# Nanobody changes against a bS18 acetyltransferase

The target was [ribosomal protein bS18]-alanine N-acetyltransferase from Bacillota.

Target sequence: MRFERLEYKHLSQMAEIEREAFDMPWTENMFIPEVENPSAYYIVGVRGEEVVCYGGFHSVLDEAHVTNIAVKSTDRGKGIGKFLMSELISRAKLKGASVMMLEVRDGNVPAIKLYEGFGFRVVGVRKKYYNNLHDALIMTLDLNEDANGGV

Starting nanobody, numbered sequentially rather than by an antibody scheme: QVQLQESGGGLVQAGGSLRLSCAASGRTSFLKAMGWFRQAPGKEREFVTAIMVGNGYTNYADSVKGRFTISRDNAKNTAYLQMNSLKPEDTAVYYCAGTTNPRALTTDDFDYWGQGTQVTVSS

Here is the predicted structure of the unmutated complex.
Amino acid sequence: MRFERLEYKHLSQMAEIEREAFDMPWTENMFIPEVENPSAYYIVGVRGEEVVCYGGFHSVLDEAHVTNIAVKSTDRGKGIGKFLMSELISRAKLKGASVMMLEVRDGNVPAIKLYEGFGFRVVGVRKKYYNNLHDALIMTLDLNEDANGGV
Amino acid sequence: QVQLQESGGGLVQAGGSLRLSCAASGRTSFLKAMGWFRQAPGKEREFVTAIMVGNGYTNYADSVKGRFTISRDNAKNTAYLQMNSLKPEDTAVYYCAGTTNPRALTTDDFDYWGQGTQVTVSS
Repeated sequence: MRFERLEYKHLSQMAEIEREAFDMPWTENMFIPEVENPSAYYIVGVRGEEVVCYGGFHSVLDEAHVTNIAVKSTDRGKGIGKFLMSELISRAKLKGASVMMLEVRDGNVPAIKLYEGFGFRVVGVRKKYYNNLHDALIMTLDLNEDANGGV
Repeated sequence: QVQLQESGGGLVQAGGSLRLSCAASGRTSFLKAMGWFRQAPGKEREFVTAIMVGNGYTNYADSVKGRFTISRDNAKNTAYLQMNSLKPEDTAVYYCAGTTNPRALTTDDFDYWGQGTQVTVSS
């Protein structure tokens, strides 16, 4: 598997993965502005022509807002999500972000444990976020603990 | 906790324009989208428009497309609604709304609400 920057050719398969991974999937049209967005950073994992995984964030001022981390269902449980998060954190630090934040369904125990392992902490709860079935946890990671965490 | 404060409402003649502002304060780092809803007397509150903070992706109700424009100043945590070619049927209380949900651009799931500002369009 190799990792590529986001391109228009990835978007239809990313939208397919979105539909299997999220209750409120992004559509292909919602990804279109990401391709040339200077405030966005995405990595896409491919196997031949197949999109296997992707992750991304928006830079908003000095903050990195995770938009998506998804792994195709057939490739889950293989450490790909950990690799994606590690790469996003490293890139956010290089871009000078002071904090990274994300939102995760409260029942997604594997993802929550993964994020806690990186040092993310829960700072808020969004009630009945997932179609009135589950709450969403708002988690943040302080990227400036070392004072030299980016650039 | 996010607080939203609308301004810019008022009385305007049909065909006129207004610009609404919504200033966000508190934990504004958590906002992923801001938007506008409206409620006319005796009607349910309806979606008008929303904007994603990170990429500027916008969604508009069909009734306002081409007449209304949403924008945002990220540094000021302020969303704006430019309303042109106003019609009497645009008369409503306009509510600013915000969400921490990066996926709420399909409109049903906003968490934070302003108190509303009255827009009255006379014939």

All structures and outcomes here were predicted by computer, not measured.

## Trial 1: M52F

In the starting design, the first reference, binder M52 in CDR2 lay against target W26. With M52F, computed binding stayed about level, and the change was not kept. The phenylalanine leaned on target M30 instead, while other contacts came and went, suggesting an even trade of hydrophobic packing.

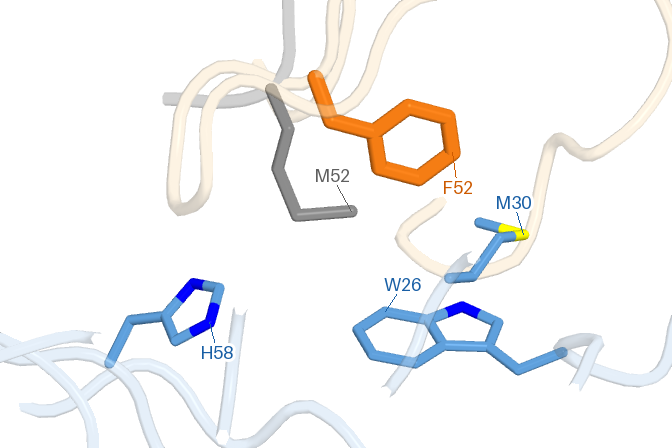
M52F near target W26, M30 and H58, with the old side chain gray, the new one orange and target residues blue. Only one of the repeated predictions is pictured each time, with dashes for its possible hydrogen bonds; the description keeps to bonds found in a majority of the models.

## Trial 2: S29R+F30Y+M52W+R103Y

In the binder's CDR1, S29 grazed target E63, H65 and M101, and F30 rested on target M101 and V123, while M52 in CDR2 touched target W26. R103 in CDR3 formed a salt bridge with target E18, lay against F22, M24 and W26, and hydrogen-bonded to the target backbone at M24 and T67.

Computed binding went down sharply when all four were replaced. The nanobody could no longer be placed reliably. Losing the well-connected arginine was a plausible cause, but this trial could not separate the changes.

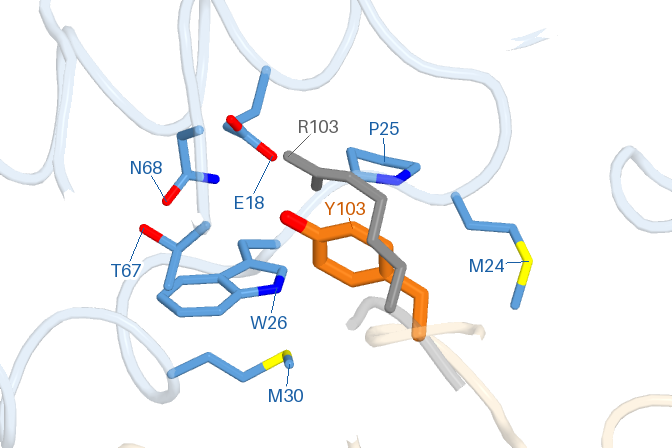
R103Y laid onto the reference pose, with target E18, M24, W26 and T67.

## Trial 3: R103T

R103T alone put a short, neutral side chain where the binder's arginine had reached target E18. It sent computed binding steeply down and left no trustworthy pose. Arginine offers a long stalk for packing and a charged tip for polar bonds, and threonine probably could replace neither.

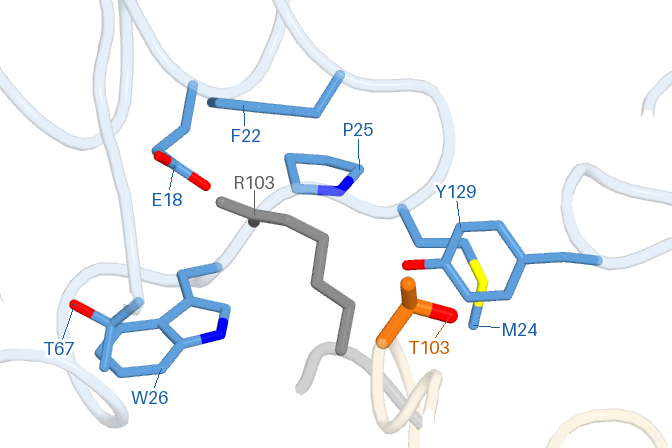
R103T superimposed on the reference pose, beside target E18, F22, M24 and W26.

## Trial 4: S29Y+F30W+Y57W+D111W

Four binder positions received larger aromatics. S29 had skimmed target E63, H65 and M101, F30 had touched target M101 and V123, Y57 in CDR2 had met target M30, and D111 in CDR3 had lain against target R126.

Computed binding went far down, so the starting design remained the reference. No dependable pose emerged. At least one ring may have been too bulky, though which was unclear.

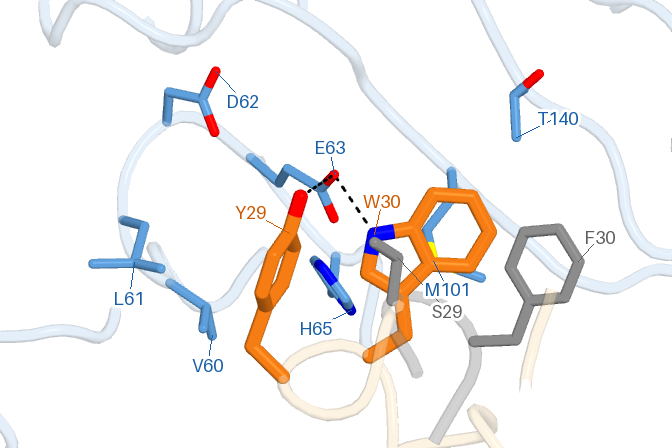
F30W and S29Y with target V60, E63, H65 and M101.

## Trial 5: F30W

On its own, F30W enlarged the CDR1 ring that sat on target strand residues M101 and V123. Computed binding went up strongly, and this became the reference.

The tryptophan kept both partners and also reached target I138, so it probably covered this hydrophobic patch more fully. Elsewhere, binder K32 gained a hydrogen bond to target H65, and binder Y57 picked up target N29. The drop in trial 4 therefore likely came from the other changes or the combination.

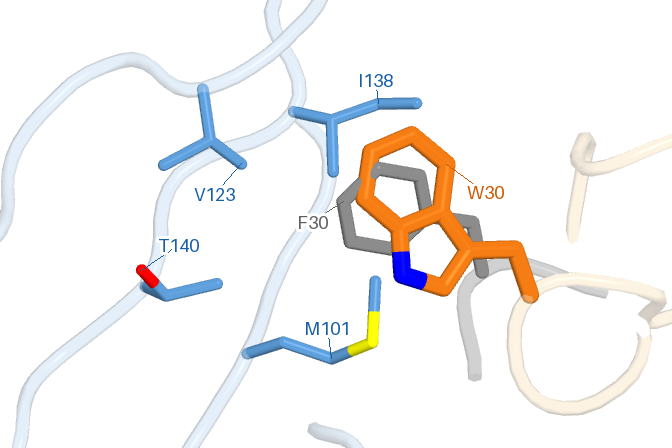
F30W among target M101, V123, I138 and T140.

## Trial 6: R103I

Binder R103 still paired with target E18 and lay along F22, M24 and W26 when R103I made it purely hydrophobic. Computed binding went down heavily, with no reliable placement. Aromatic, small polar and aliphatic replacements had now all accompanied large losses, suggesting that this site needed both reach and positive charge.

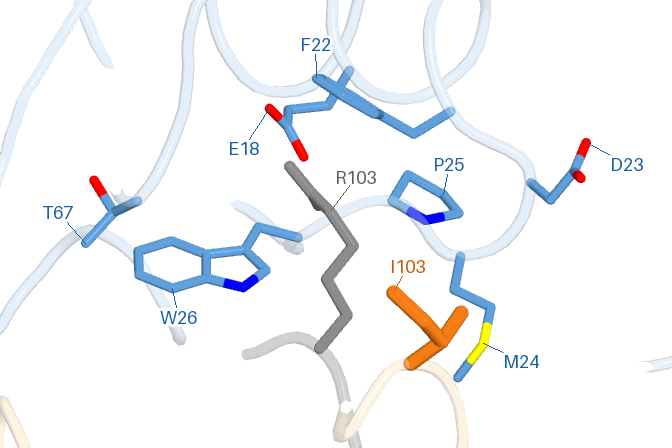
R103I overlaid on the reference pose, with target E18, F22, M24 and W26.

## Trial 7: F110L

F110L shrank a CDR3 residue that had no stable contact with the target. Computed binding went down, and the phenylalanine stayed. The leucine only brushed target Y129, which did not explain the loss. The ring may have supported the loop's shape.

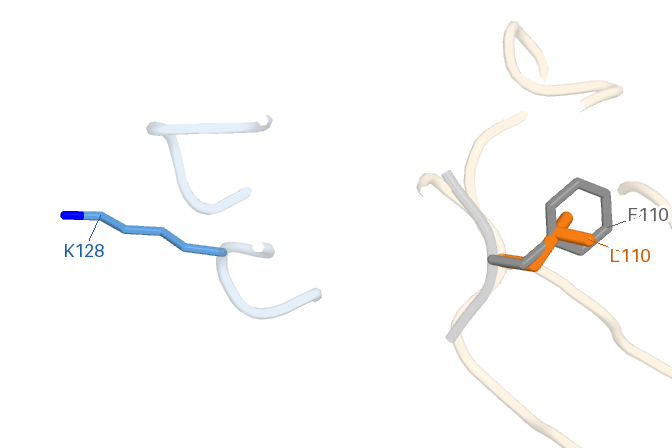
F110L with target K128.

## Trial 8: P102T

Binder P102 in CDR3 hydrogen-bonded to target W26 through its backbone. P102T left computed binding essentially unchanged and was not adopted. Threonine preserved that bond, which suggested that the proline ring was dispensable.

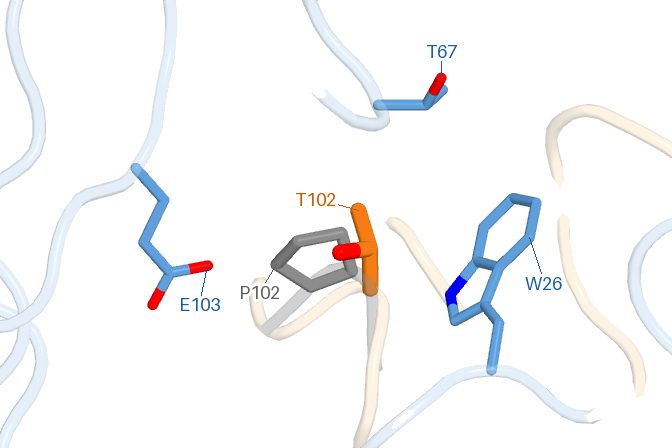
P102T beside target W26, T67 and E103.

## Trial 9: L105W

L105W enlarged a CDR3 side chain that had only grazed target M30. Computed binding held roughly steady, so the reference stood. The tryptophan did settle against that methionine, but an added contact evidently did not guarantee a gain.

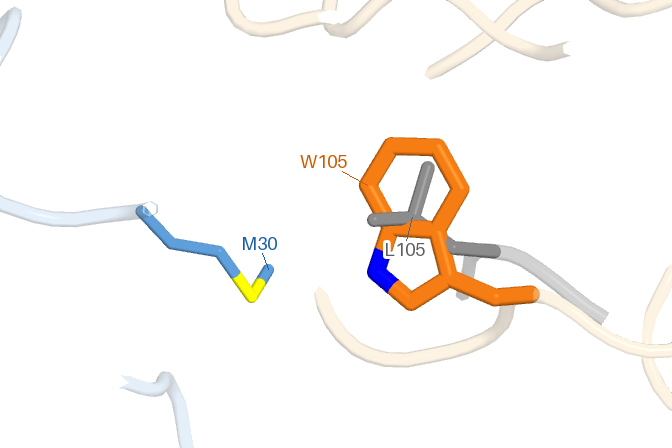
L105W next to target M30.

## Trial 10: N101S+P102S+T107S+D108G

All four changes made CDR3 residues smaller. Binder N101 had touched target R126, P102 had made its backbone bond to target W26, and binder T107 and D108 had lacked lasting contacts. Together the changes moved computed binding up, and all joined F30W in the reference.

Binder S101 and S102 kept the earlier contacts, S107 met target M24, and G108 remained without a steady partner. Binder D111 also gained a salt bridge with target R126. The loop may have seated better, but no single change could be credited.

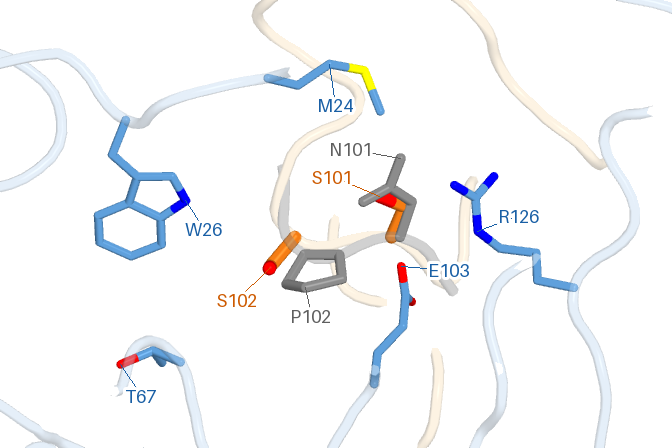
N101S and P102S with target M24, W26, E103 and R126.

## Trial 11: Y57I

Binder Y57 lay across target helix residues N29 and M30, and Y57I swapped its ring for a branched chain. Computed binding went down by a wide margin. Isoleucine touched target P33 instead, and binder N55 lost its hydrogen bond to the backbone of target M30. The tyrosine may have helped position that neighbor.

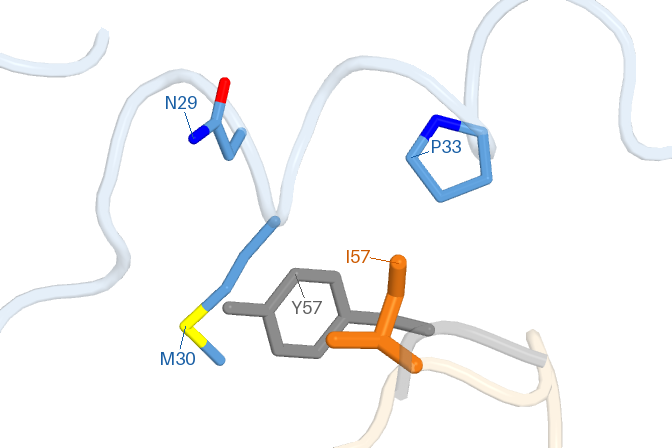
Y57I against target N29, M30 and P33.

## Trial 12: Y57L

Y57L replaced the same tyrosine over target N29 and M30 with a differently branched chain. Again, computed binding went sharply down. Leucine reached target M30 and P33 but not N29. Binder N55 lost the same hydrogen bond, and binder D109 lost a salt bridge with target K128. New packing elsewhere apparently could not compensate.

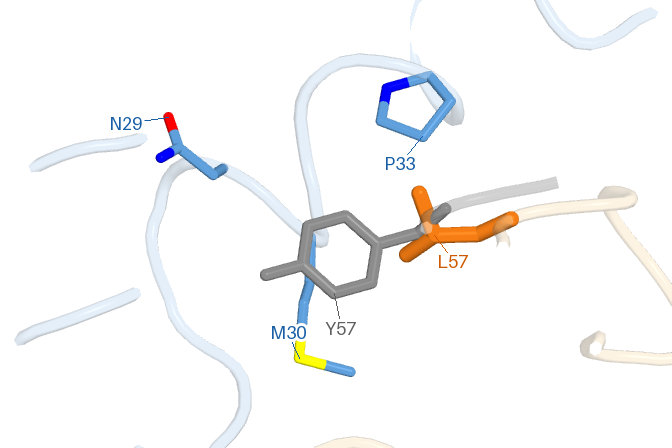
Y57L with target N29, M30 and P33.

## Trial 13: Y57A

Y57A cut the binder side chain spanning target N29 and M30 back to a methyl group. Computed binding went far down, and the tyrosine was retained. Alanine still touched target M30. All three replacements had lost target N29, so the ring's broad coverage of the helix was probably what mattered.

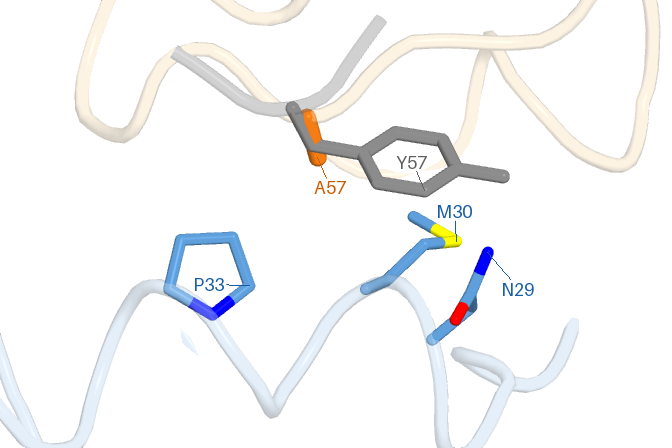
Y57A near target N29, M30 and P33.

## Trial 14: T99S

T99S removed a methyl group from a CDR3 residue in faint contact with target R126. Computed binding went up, making this the reference.

The serine's own contact remained faint, but the loop's other contacts shifted. Binder S102 now bonded to target W26 through its side chain rather than its backbone. Binder T106 left target M30 for M24 and hydrogen-bonded to the backbone of target P25, while binder D109 lost its salt bridge with target K128. The benefit was probably indirect.

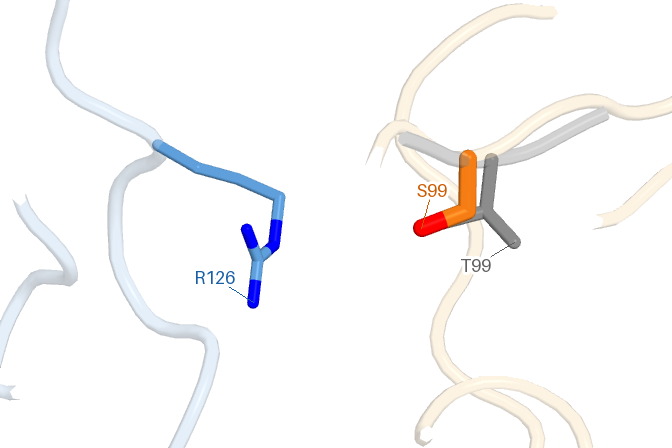
T99S beside target R126.

## Trial 15: Y57T+S101F+S107T+D109E

In the reference, binder Y57 covered target N29 and M30, S101 touched and hydrogen-bonded to target Y129, S107 met target M24, and D109 brushed target K128. Replacing all four drove computed binding steeply down, and no credible pose was found. Given trials 11 to 13, Y57T was a likely contributor, although the bulk of S101F could also have interfered.

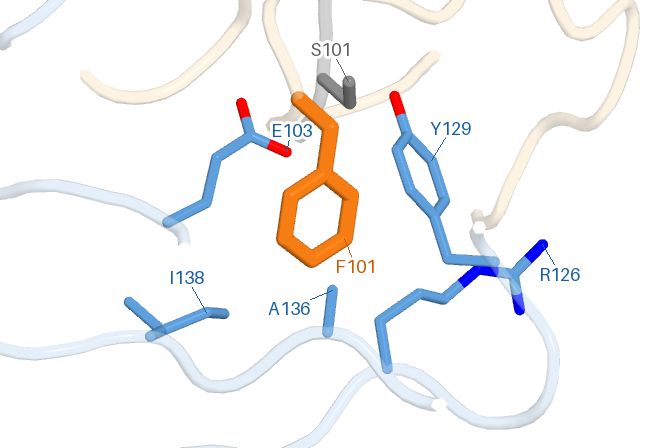
S101F among target E103, R126, Y129 and I138.

## What this target wants

The best design was the reference from trial 14, F30W+T99S+N101S+P102S+T107S+D108G, with computed binding far above the start.

Final sequence: QVQLQESGGGLVQAGGSLRLSCAASGRTSWLKAMGWFRQAPGKEREFVTAIMVGNGYTNYADSVKGRFTISRDNAKNTAYLQMNSLKPEDTAVYYCAGSTSSRALTSGDFDYWGQGTQVTVSS

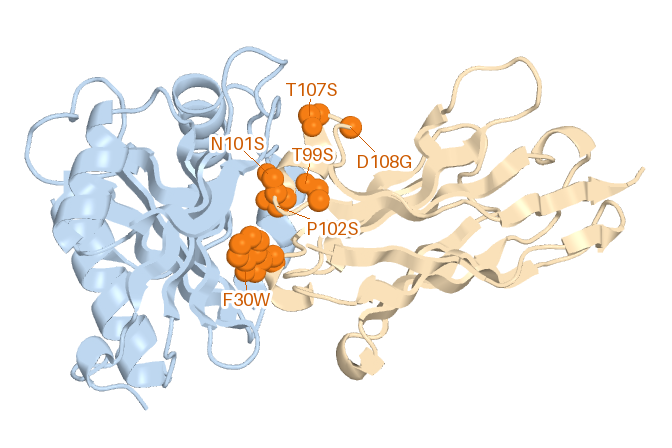
The final complex, with the target pale blue, the binder pale orange and side chains that differ from the start as orange spheres.

The predictions favored three main binder side chains: tryptophan at 30 to cover target M101, V123 and I138; tyrosine at 57 to span target N29 and M30; and arginine at 103 to pair with target E18 while lying against F22, M24, W26 and Y129. Polar links accompanied them, from binder K32, N55 and D111 to target H65, E34 and R126, respectively.

In CDR3, they favored serine at 99 and, as a group, serines at 101, 102 and 107 with glycine at 108. Larger aromatics at 52 or 105 brought no predicted gain. The predictions argued against replacing binder R103 or Y57, trimming F110 to leucine, or adding several bulky residues at once.